# Mutating a minibinder against a thioredoxin domain-containing protein

The target is a thioredoxin domain-containing protein from Cytophagales.

Target sequence: MKKILFVLALLIGSFATQAQNFKTIKLADLEKIMEPKDDKIYVVNFWATWCRPCIKELPYFERLQKKYADKNVKVILLAVEDAEQKVKIFIKKKKIQSQVYLLTGAKVDKWVPKVDKDWDGAIPVTLFIDGKTKKREFHMGDLTEADLNKKVESIVKQTK

Starting binder sequence: DDEIEELVREFFYNYPRPEPSYFFLDMYSALRAAPGDPARRAYLLDLMRFFARKMRERRRRRA

Backbone model:
Amino acid sequence: MKKILFVLALLIGSFATQAQNFKTIKLADLEKIMEPKDDKIYVVNFWATWCRPCIKELPYFERLQKKYADKNVKVILLAVEDAEQKVKIFIKKKKIQSQVYLLTGAKVDKWVPKVDKDWDGAIPVTLFIDGKTKKREFHMGDLTEADLNKKVESIVKQTK
Amino acid sequence: DDEIEELVREFFYNYPRPEPSYFFLDMYSALRAAPGDPARRAYLLDLMRFFARKMRERRRRRA
């Protein structure tokens, strides 16, 4: 009966499908993102589907990632809400192309101070990480597209 | 609901400035929009409590 072998091959192929731009992460994974071992520049935007100013600026980050697609810059859209289905529906509906992580299973008083000790938990915030120099810059509040691009361009120039 | 209303009263009584109010209003609006999502509701309450605590700490440092 060759039908059983054919079904097993299909099942193996199916489990290899999620090269999609969405992954659920825990606090330990966030800590690794903040301490990269390569020389890339990471632009980590903390957002949620209920945060109106976060949503307004998401296109700025999408265009930034495209502008630096062949450069040493990686945009990460880090969702901070306990609502996996809402995030998945949102990124599909908006056709988000940048890497999306969803932080789950971490209490606010445990993970927020690990990102920045002075952060009050308000979003949006953007964390800039230079993988080569290990320097971090934490921006509280929204950014204009012009200011976002100026900041990244400045970091790229300094990282020669 | 009583805890949510107390947090809202505490926030606006102690922090009348618009900038912190916008973030708090977005959280409050999200809470009201998710009556059937207990995990999201619990997370939003945790965030509201954390934010309120940080604002109280800042006020004490300024006083």

All structures and effects on binding are computer predictions, not measurements.

## 1. Asp46→Leu/Phe50→Ile

The Asp46→Leu/Phe50→Ile variant is predicted to perform far worse than the parent sequence, here the starting binder. In the parent's third helix, Asp46 hydrogen-bonds to the backbone of target Val108, and Phe50 covers target Val108, Asp109, Val112 and Asp120. Leucine cannot form that bond and isoleucine offers less surface, but the variant has no reliable pose to show which matters.

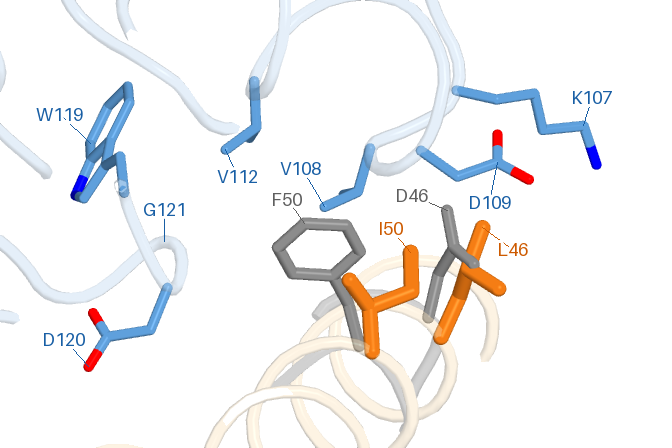
Asp46→Leu/Phe50→Ile laid onto the parent's pose near target Val108 and Val112, with old side chains gray, new ones orange and target residues blue. Dashes in these pictures mark polar contacts in a single prediction; the description keeps to bonds found in a majority of the models.

## 2. Phe23→Trp/Phe50→Met

With Phe23→Trp/Phe50→Met, the binder is expected to bind more weakly than the parent. Phe23, in the second helix, rests against target Trp50, Gly121, Ala122 and Ile123. Tryptophan may crowd this site, or flexible methionine may poorly replace the ring at position 50. The variant's placement is uncertain.

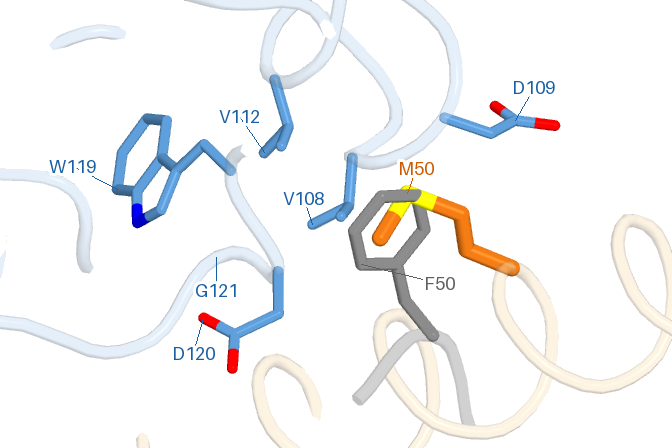
Phe50→Met near target Val108, Asp109, Val112 and Asp120.

## 3. Phe23→Val/Asp26→Thr

For Phe23→Val/Asp26→Thr, the model gives severely impaired binding. The parent's Asp26, also in the second helix, touches target Trp50 and forms a salt bridge with target Arg52. Threonine removes that charge while valine shrinks position 23. No dependable pose emerges, and either could be responsible.

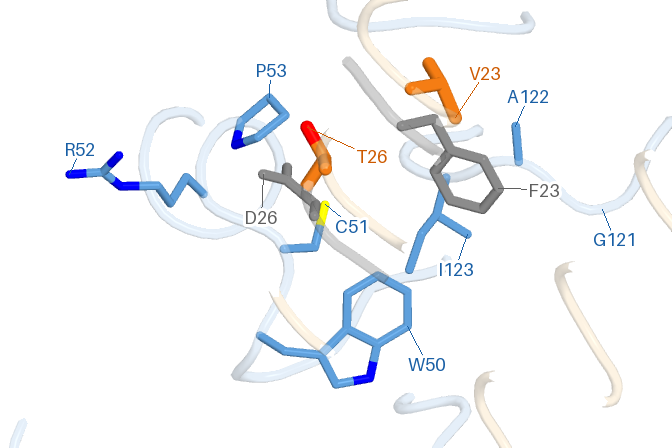
Phe23→Val/Asp26→Thr near target Trp50, Arg52 and Ile123.

## 4. Leu44→Lys/Phe51→Leu

Should Leu44→Lys/Phe51→Leu be made, recognition of the target is predicted to deteriorate sharply. In the third helix, Leu44 lies against target Trp50 and Phe51 against target Asp120. Putting a charge into the nonpolar contact with Trp50 is a plausible cost, although the variant cannot be placed with confidence.

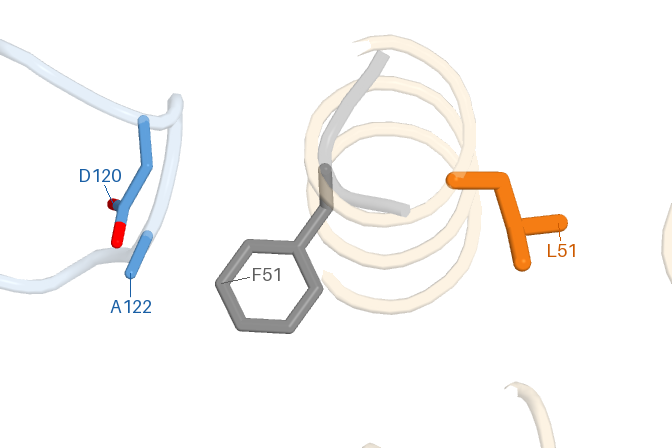
Phe51→Leu laid onto the parent's pose beside target Asp120 and Ala122.

## 5. Phe23→Gln/Leu44→Val

In the model, the Phe23→Gln/Leu44→Val variant performs worse than the parent. Both original side chains touch target Trp50. Glutamine is polar and valine is shorter than leucine, so the pair may cover this tryptophan less well. The pose is too uncertain to confirm it.

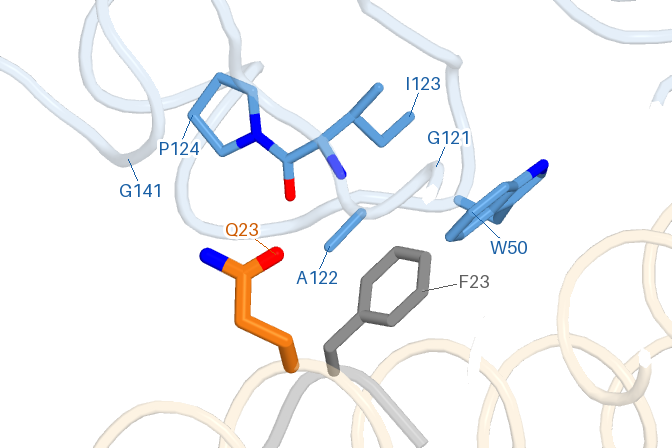
Phe23→Gln near target Trp50, Gly121, Ala122 and Ile123.

## 6. Phe23→Glu/Tyr43→Arg

The Phe23→Glu/Tyr43→Arg binder is expected to bind far more weakly than the parent. Tyr43, in the third helix, contacts target Val80, Glu81, Asp82 and Val108 and hydrogen-bonds to target Trp111. Arginine might seem suited to the acidic residues, but it sacrifices the ring, while glutamate brings charge to a largely nonpolar site. No trustworthy pose results.

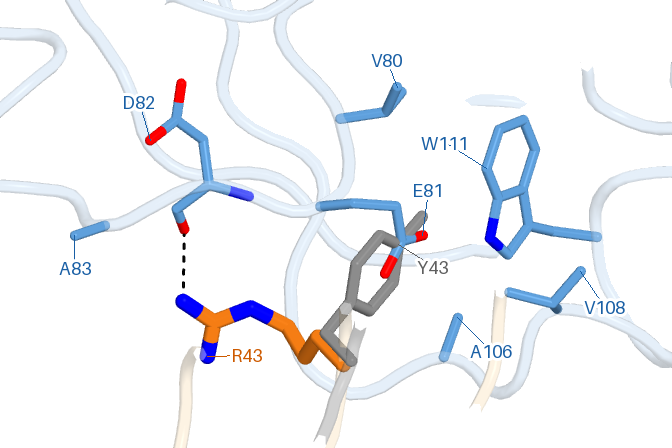
Tyr43→Arg near target Val80, Glu81, Asp82 and Trp111.

## 7. Arg40→Thr/Met55→Asn

Predicted binding for Arg40→Thr/Met55→Asn is essentially unaltered. Early in the third helix, threonine gives up the salt bridge to target Glu81 but also removes a positive charge near target Lys86. Farther along, Asn55 replaces methionine's packing against target Asp120 with a hydrogen bond. Gains and losses may cancel, and the parent is retained.

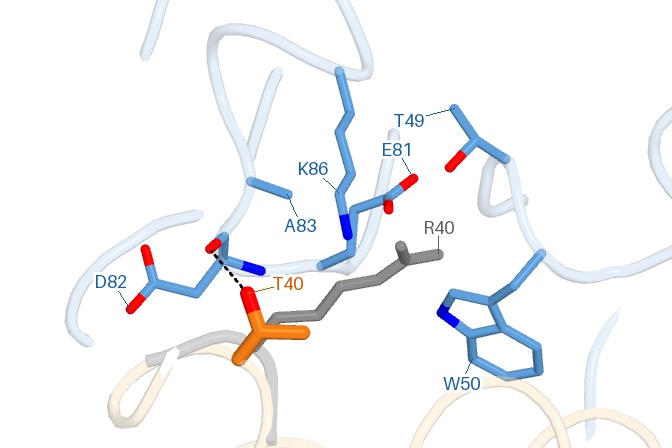
Arg40→Thr near target Glu81, Asp82 and Lys86.

## 8. Leu25→Ile/Leu47→His

With Leu25→Ile/Leu47→His, recognition is predicted to improve. Leu47, in the third helix, contacts target Trp50, Val108 and Gly121. Histidine keeps the Val108 contact and hydrogen-bonds to the Gly121 backbone, which leucine's side chain cannot do. Ile25, in the second helix, only grazes target Arg52, so histidine is the likelier contributor. This variant becomes the parent sequence.

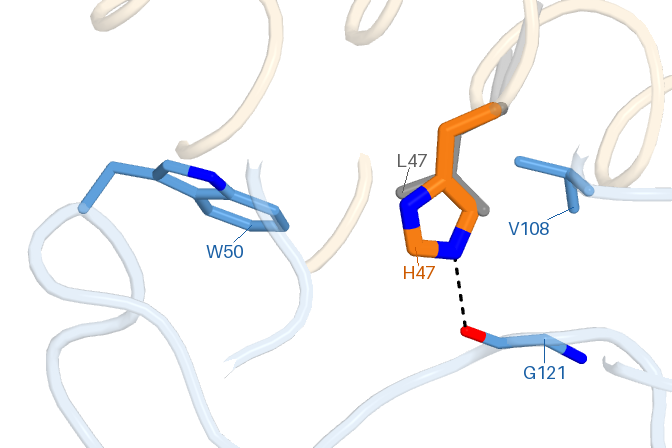
Leu47→His near target Trp50, Val108 and Gly121.

## 9. Ala30→Met/Tyr43→Lys

Against the target, the Ala30→Met/Tyr43→Lys variant is computed to perform worse than the parent. Methionine, in the second helix, touches target Trp50 as alanine does. Lys43 keeps only target Asp82, losing tyrosine's contacts with Glu81, Val108 and Trp111, and binder Asp46 also releases Val108. A slender side chain probably cannot fill the space of the ring.

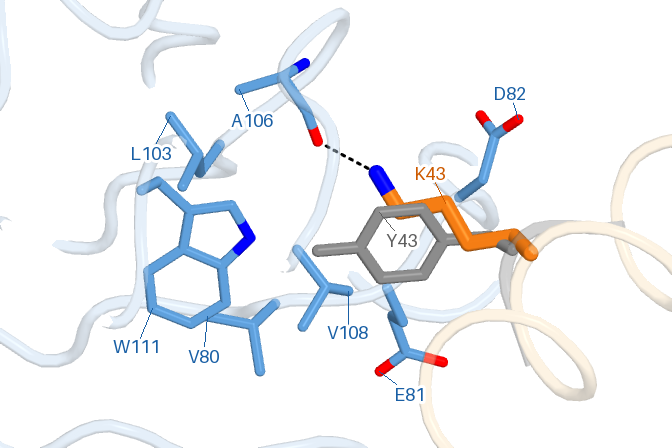
Tyr43→Lys near target Glu81, Asp82, Val108 and Trp111.

## 10. Asp46→Gly/Arg53→Ser

The Asp46→Gly/Arg53→Ser binder is expected to bind about as strongly as the parent, which is kept. Glycine loses the hydrogen bond to target Val108, and serine, in the same helix, loses a marginal contact with target Asp109. Binder Arg40 gains a salt bridge to target Asp82, perhaps in compensation. The Asp46 hydrogen bond appears dispensable.

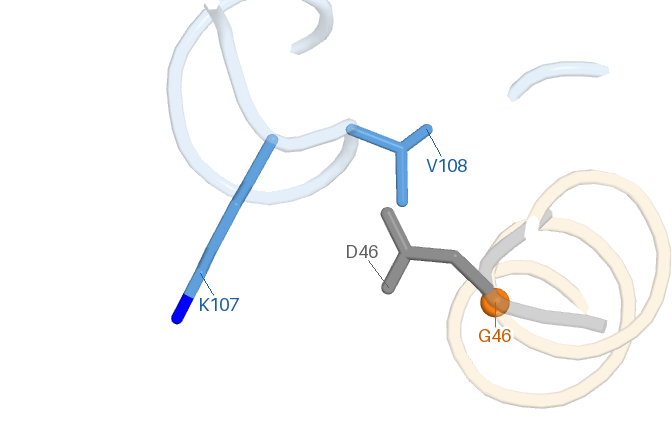
Asp46→Gly beside target Lys107 and Val108.

## 11. Arg40→Lys/Leu44→Val

The model reports greatly impaired binding for Arg40→Lys/Leu44→Val, with no reliable pose. Lysine preserves the charge that pairs with target Glu81, whereas valine shortens the side chain reaching target Trp50. Since threonine is tolerated at position 40 in variant 7, and variants 4 and 5 also lose Leu44, suspicion falls on valine.

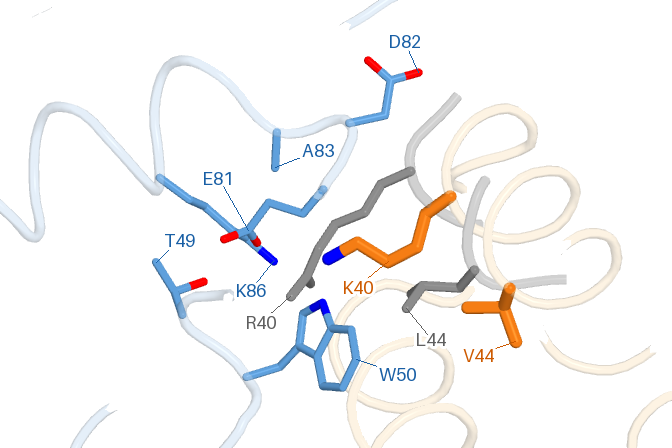
Arg40→Lys/Leu44→Val near target Trp50, Glu81 and Lys86.

## 12. Phe23→Pro/Phe51→Ile

If Phe23→Pro/Phe51→Ile is introduced, recognition is predicted to continue largely unchanged. Proline keeps target Ala122 but loses Trp50 and Ile123. Ile51 shifts from target Asp120 to Gly121 while retaining Ala122, and binder His47 now reaches target Trp50. This repacking may compensate, so neither ring is indispensable. The parent stays.

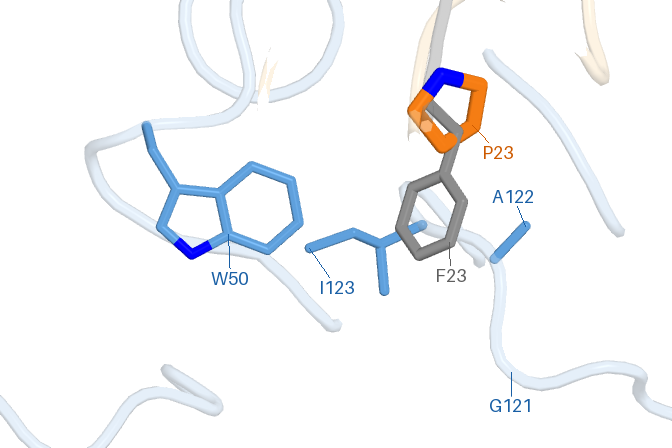
Phe23→Pro near target Trp50, Ala122 and Ile123.

## 13. Met27→Leu/Arg58→Glu

The Met27→Leu/Arg58→Glu variant is predicted to outperform the parent. Leu27, in the second helix, retains methionine's contact with target Trp50, and its lower flexibility may help. Glu58, late in the third helix, forfeits a salt bridge to target Asp120. Binder Arg40 gains one to target Asp82, but so does it in variant 10 without net benefit. The contacts leave the improvement unexplained. Both mutations are carried forward.

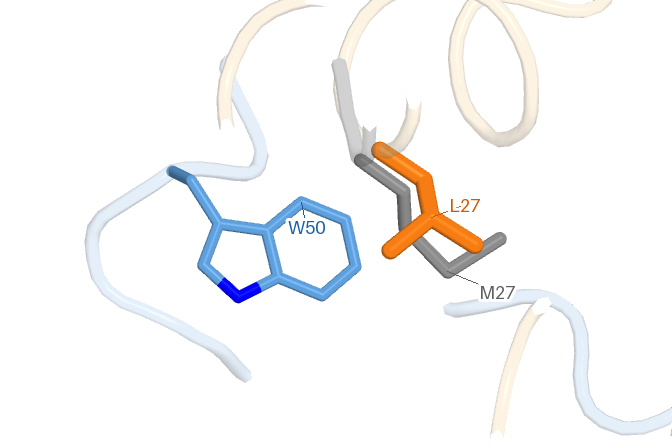
Met27→Leu beside target Trp50.

## 14. Asp2→Pro/Phe23→Tyr

With Asp2→Pro/Phe23→Tyr, the binder is expected to bind more strongly than the parent. Tyrosine preserves the packing on target Trp50, Ala122 and Ile123 and adds a hydrogen bond to the backbone of target Gly121, as binder His47 loses its own. Position 2, in the first helix, makes no steady contact, which points to the tyrosine hydroxyl as the useful addition. This is the new parent sequence.

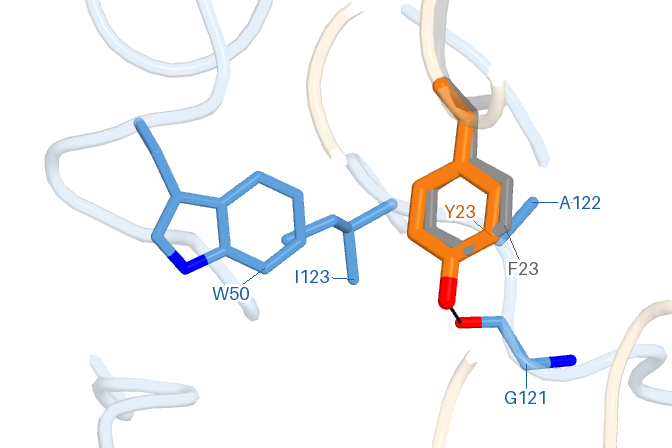
Phe23→Tyr near target Trp50, Gly121, Ala122 and Ile123.

## 15. Phe50→Ile/Met55→Tyr

For Phe50→Ile/Met55→Tyr, modelled binding is severely impaired. Isoleucine still touches target Val108 and Asp109 but loses Val112, Asp120 and Gly121, and binder Asp46 detaches from Val108. Tyr55 exchanges packing on target Asp120 for a hydrogen bond. Together with variants 1 and 2, this suggests that position 50 needs a broad ring to span its patch.

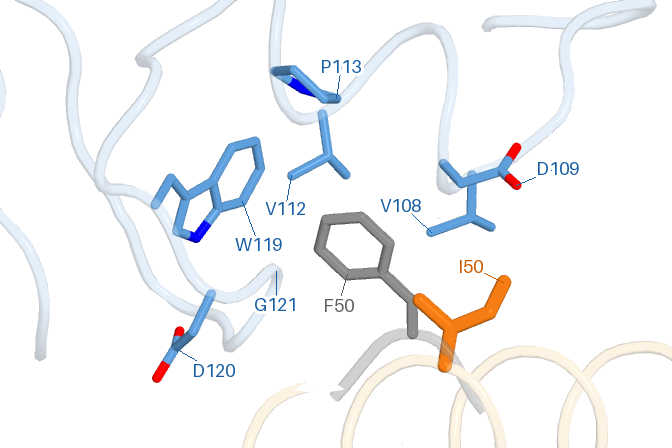
Phe50→Ile near target Val108, Asp109, Val112 and Asp120.

## 16. Tyr23→Phe/His47→Phe

Should Tyr23→Phe/His47→Phe be made, recognition is expected to deteriorate greatly. Phe23 packs as tyrosine does but cannot hydrogen-bond to target Gly121. Phe47 extends beyond target Val108 to Val80 and Trp111, while binder Arg40 loses target Asp82. The wider packing at position 47 does not rescue the variant, perhaps because neither ring can satisfy the Gly121 backbone.

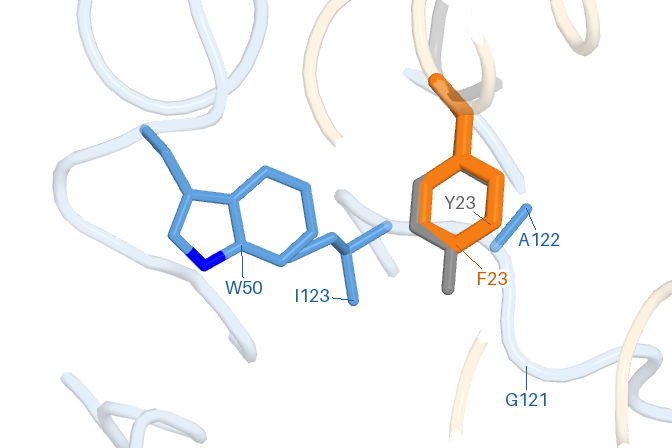
Tyr23→Phe near target Trp50, Gly121, Ala122 and Ile123.

## 17. Glu6→Ala/Tyr22→Ile

The Glu6→Ala/Tyr22→Ile variant is computed to perform better than the parent. Tyr22, in the second helix, only brushes target Pro53, whereas isoleucine settles against it, a suitable nonpolar pairing. Position 6 has no steady contact, though alanine could stabilize the first helix. The gain comes despite binder Asp46 losing its hold on target Val108. Both mutations enter the parent sequence.

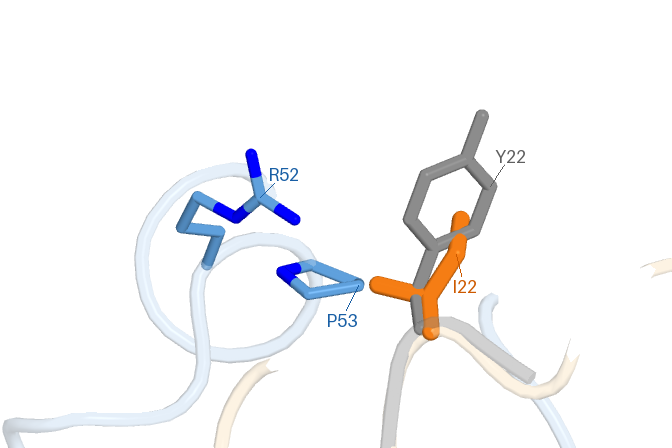
Tyr22→Ile beside target Arg52 and Pro53.

## 18. Ile22→Phe/Phe51→Glu

The Ile22→Phe/Phe51→Glu binder is predicted to bind far more weakly than the parent. Phenylalanine may fit target Pro53 less well than isoleucine does. Glutamate replaces a ring lying on target Asp120 and Ala122, and would probably be repelled by the aspartate. Without a credible pose, both explanations remain tentative.

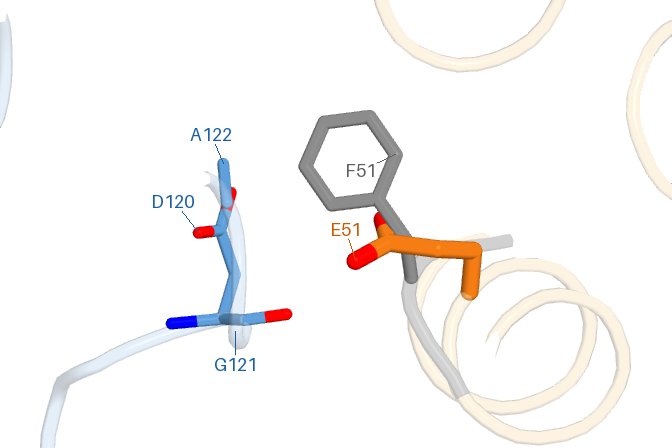
Phe51→Glu near target Asp120, Gly121 and Ala122.

## 19. Ala30→Thr/Asp46→Gln

The model gives impaired binding for Ala30→Thr/Asp46→Gln. Threonine maintains contact with target Trp50, and glutamine restores the backbone hydrogen bond to target Val108. However, binder Arg40 loses its salt bridges to target Glu81 and Asp82. That loss may contribute, or, as variant 9 also allows, position 30 may prefer a small side chain.

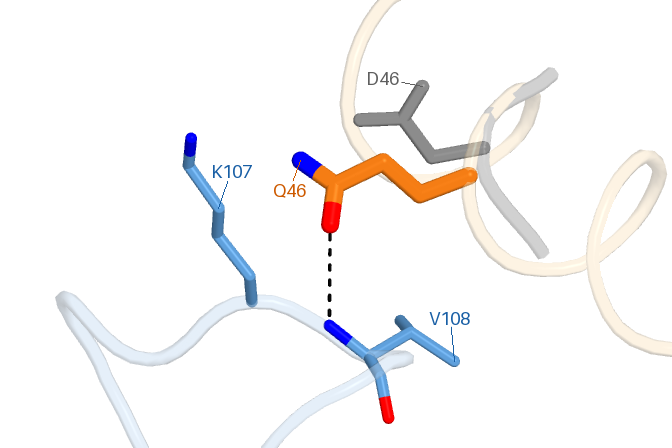
Asp46→Gln beside target Lys107 and Val108.

## The resulting design

Variant 17 is the best overall, with a confidently modelled interface and far better predicted binding than the starting binder. It carries Asp2→Pro/Glu6→Ala/Tyr22→Ile/Phe23→Tyr/Leu25→Ile/Met27→Leu/Leu47→His/Arg58→Glu.

Final binder sequence: DPEIEALVREFFYNYPRPEPSIYFIDLYSALRAAPGDPARRAYLLDHMRFFARKMREERRRRA

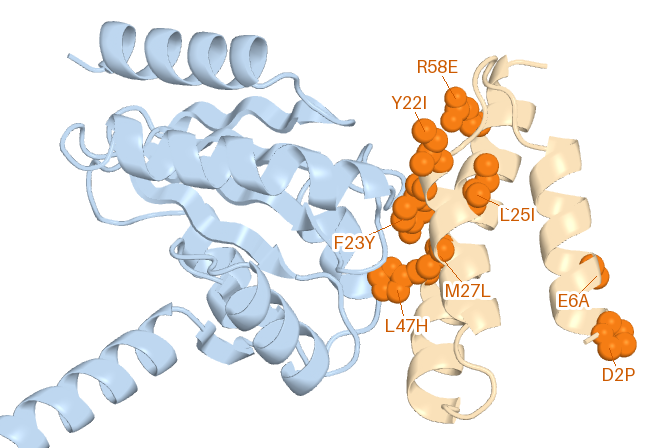
The final complex, with the target pale blue, the binder pale orange and side chains that differ from the start as orange spheres.

## What the predictions favor

Because the mutations come in pairs, preferences at single positions are inferences. The binder's second and third helices carry the interface. Around target Trp50, the predictions favor nonpolar side chains: Leu27, a small Ala30 and especially Leu44. Binder Ile22 suits target Pro53, and Asp26 supplies a negative partner for target Arg52.

Near the backbone of target Gly121, rings able to hydrogen-bond are favored, namely Tyr23 and His47, with tyrosine making the bond in the final design. Binder Phe50 spans the target surface from Val108 to Gly121, and Tyr43 covers target Val80, Glu81 and Asp82. Position 51 does best with phenylalanine, although isoleucine is tolerated alongside Pro23. The salt bridges of Arg40 and Arg58 and the hydrogen bond of Asp46 can each be lost without a net predicted penalty.

The predictions argue against shortening or charging Leu44, replacing the Phe50 ring, exchanging Tyr43 for a basic residue, placing an acid at position 23 or 51, and making both positions 23 and 47 phenylalanine.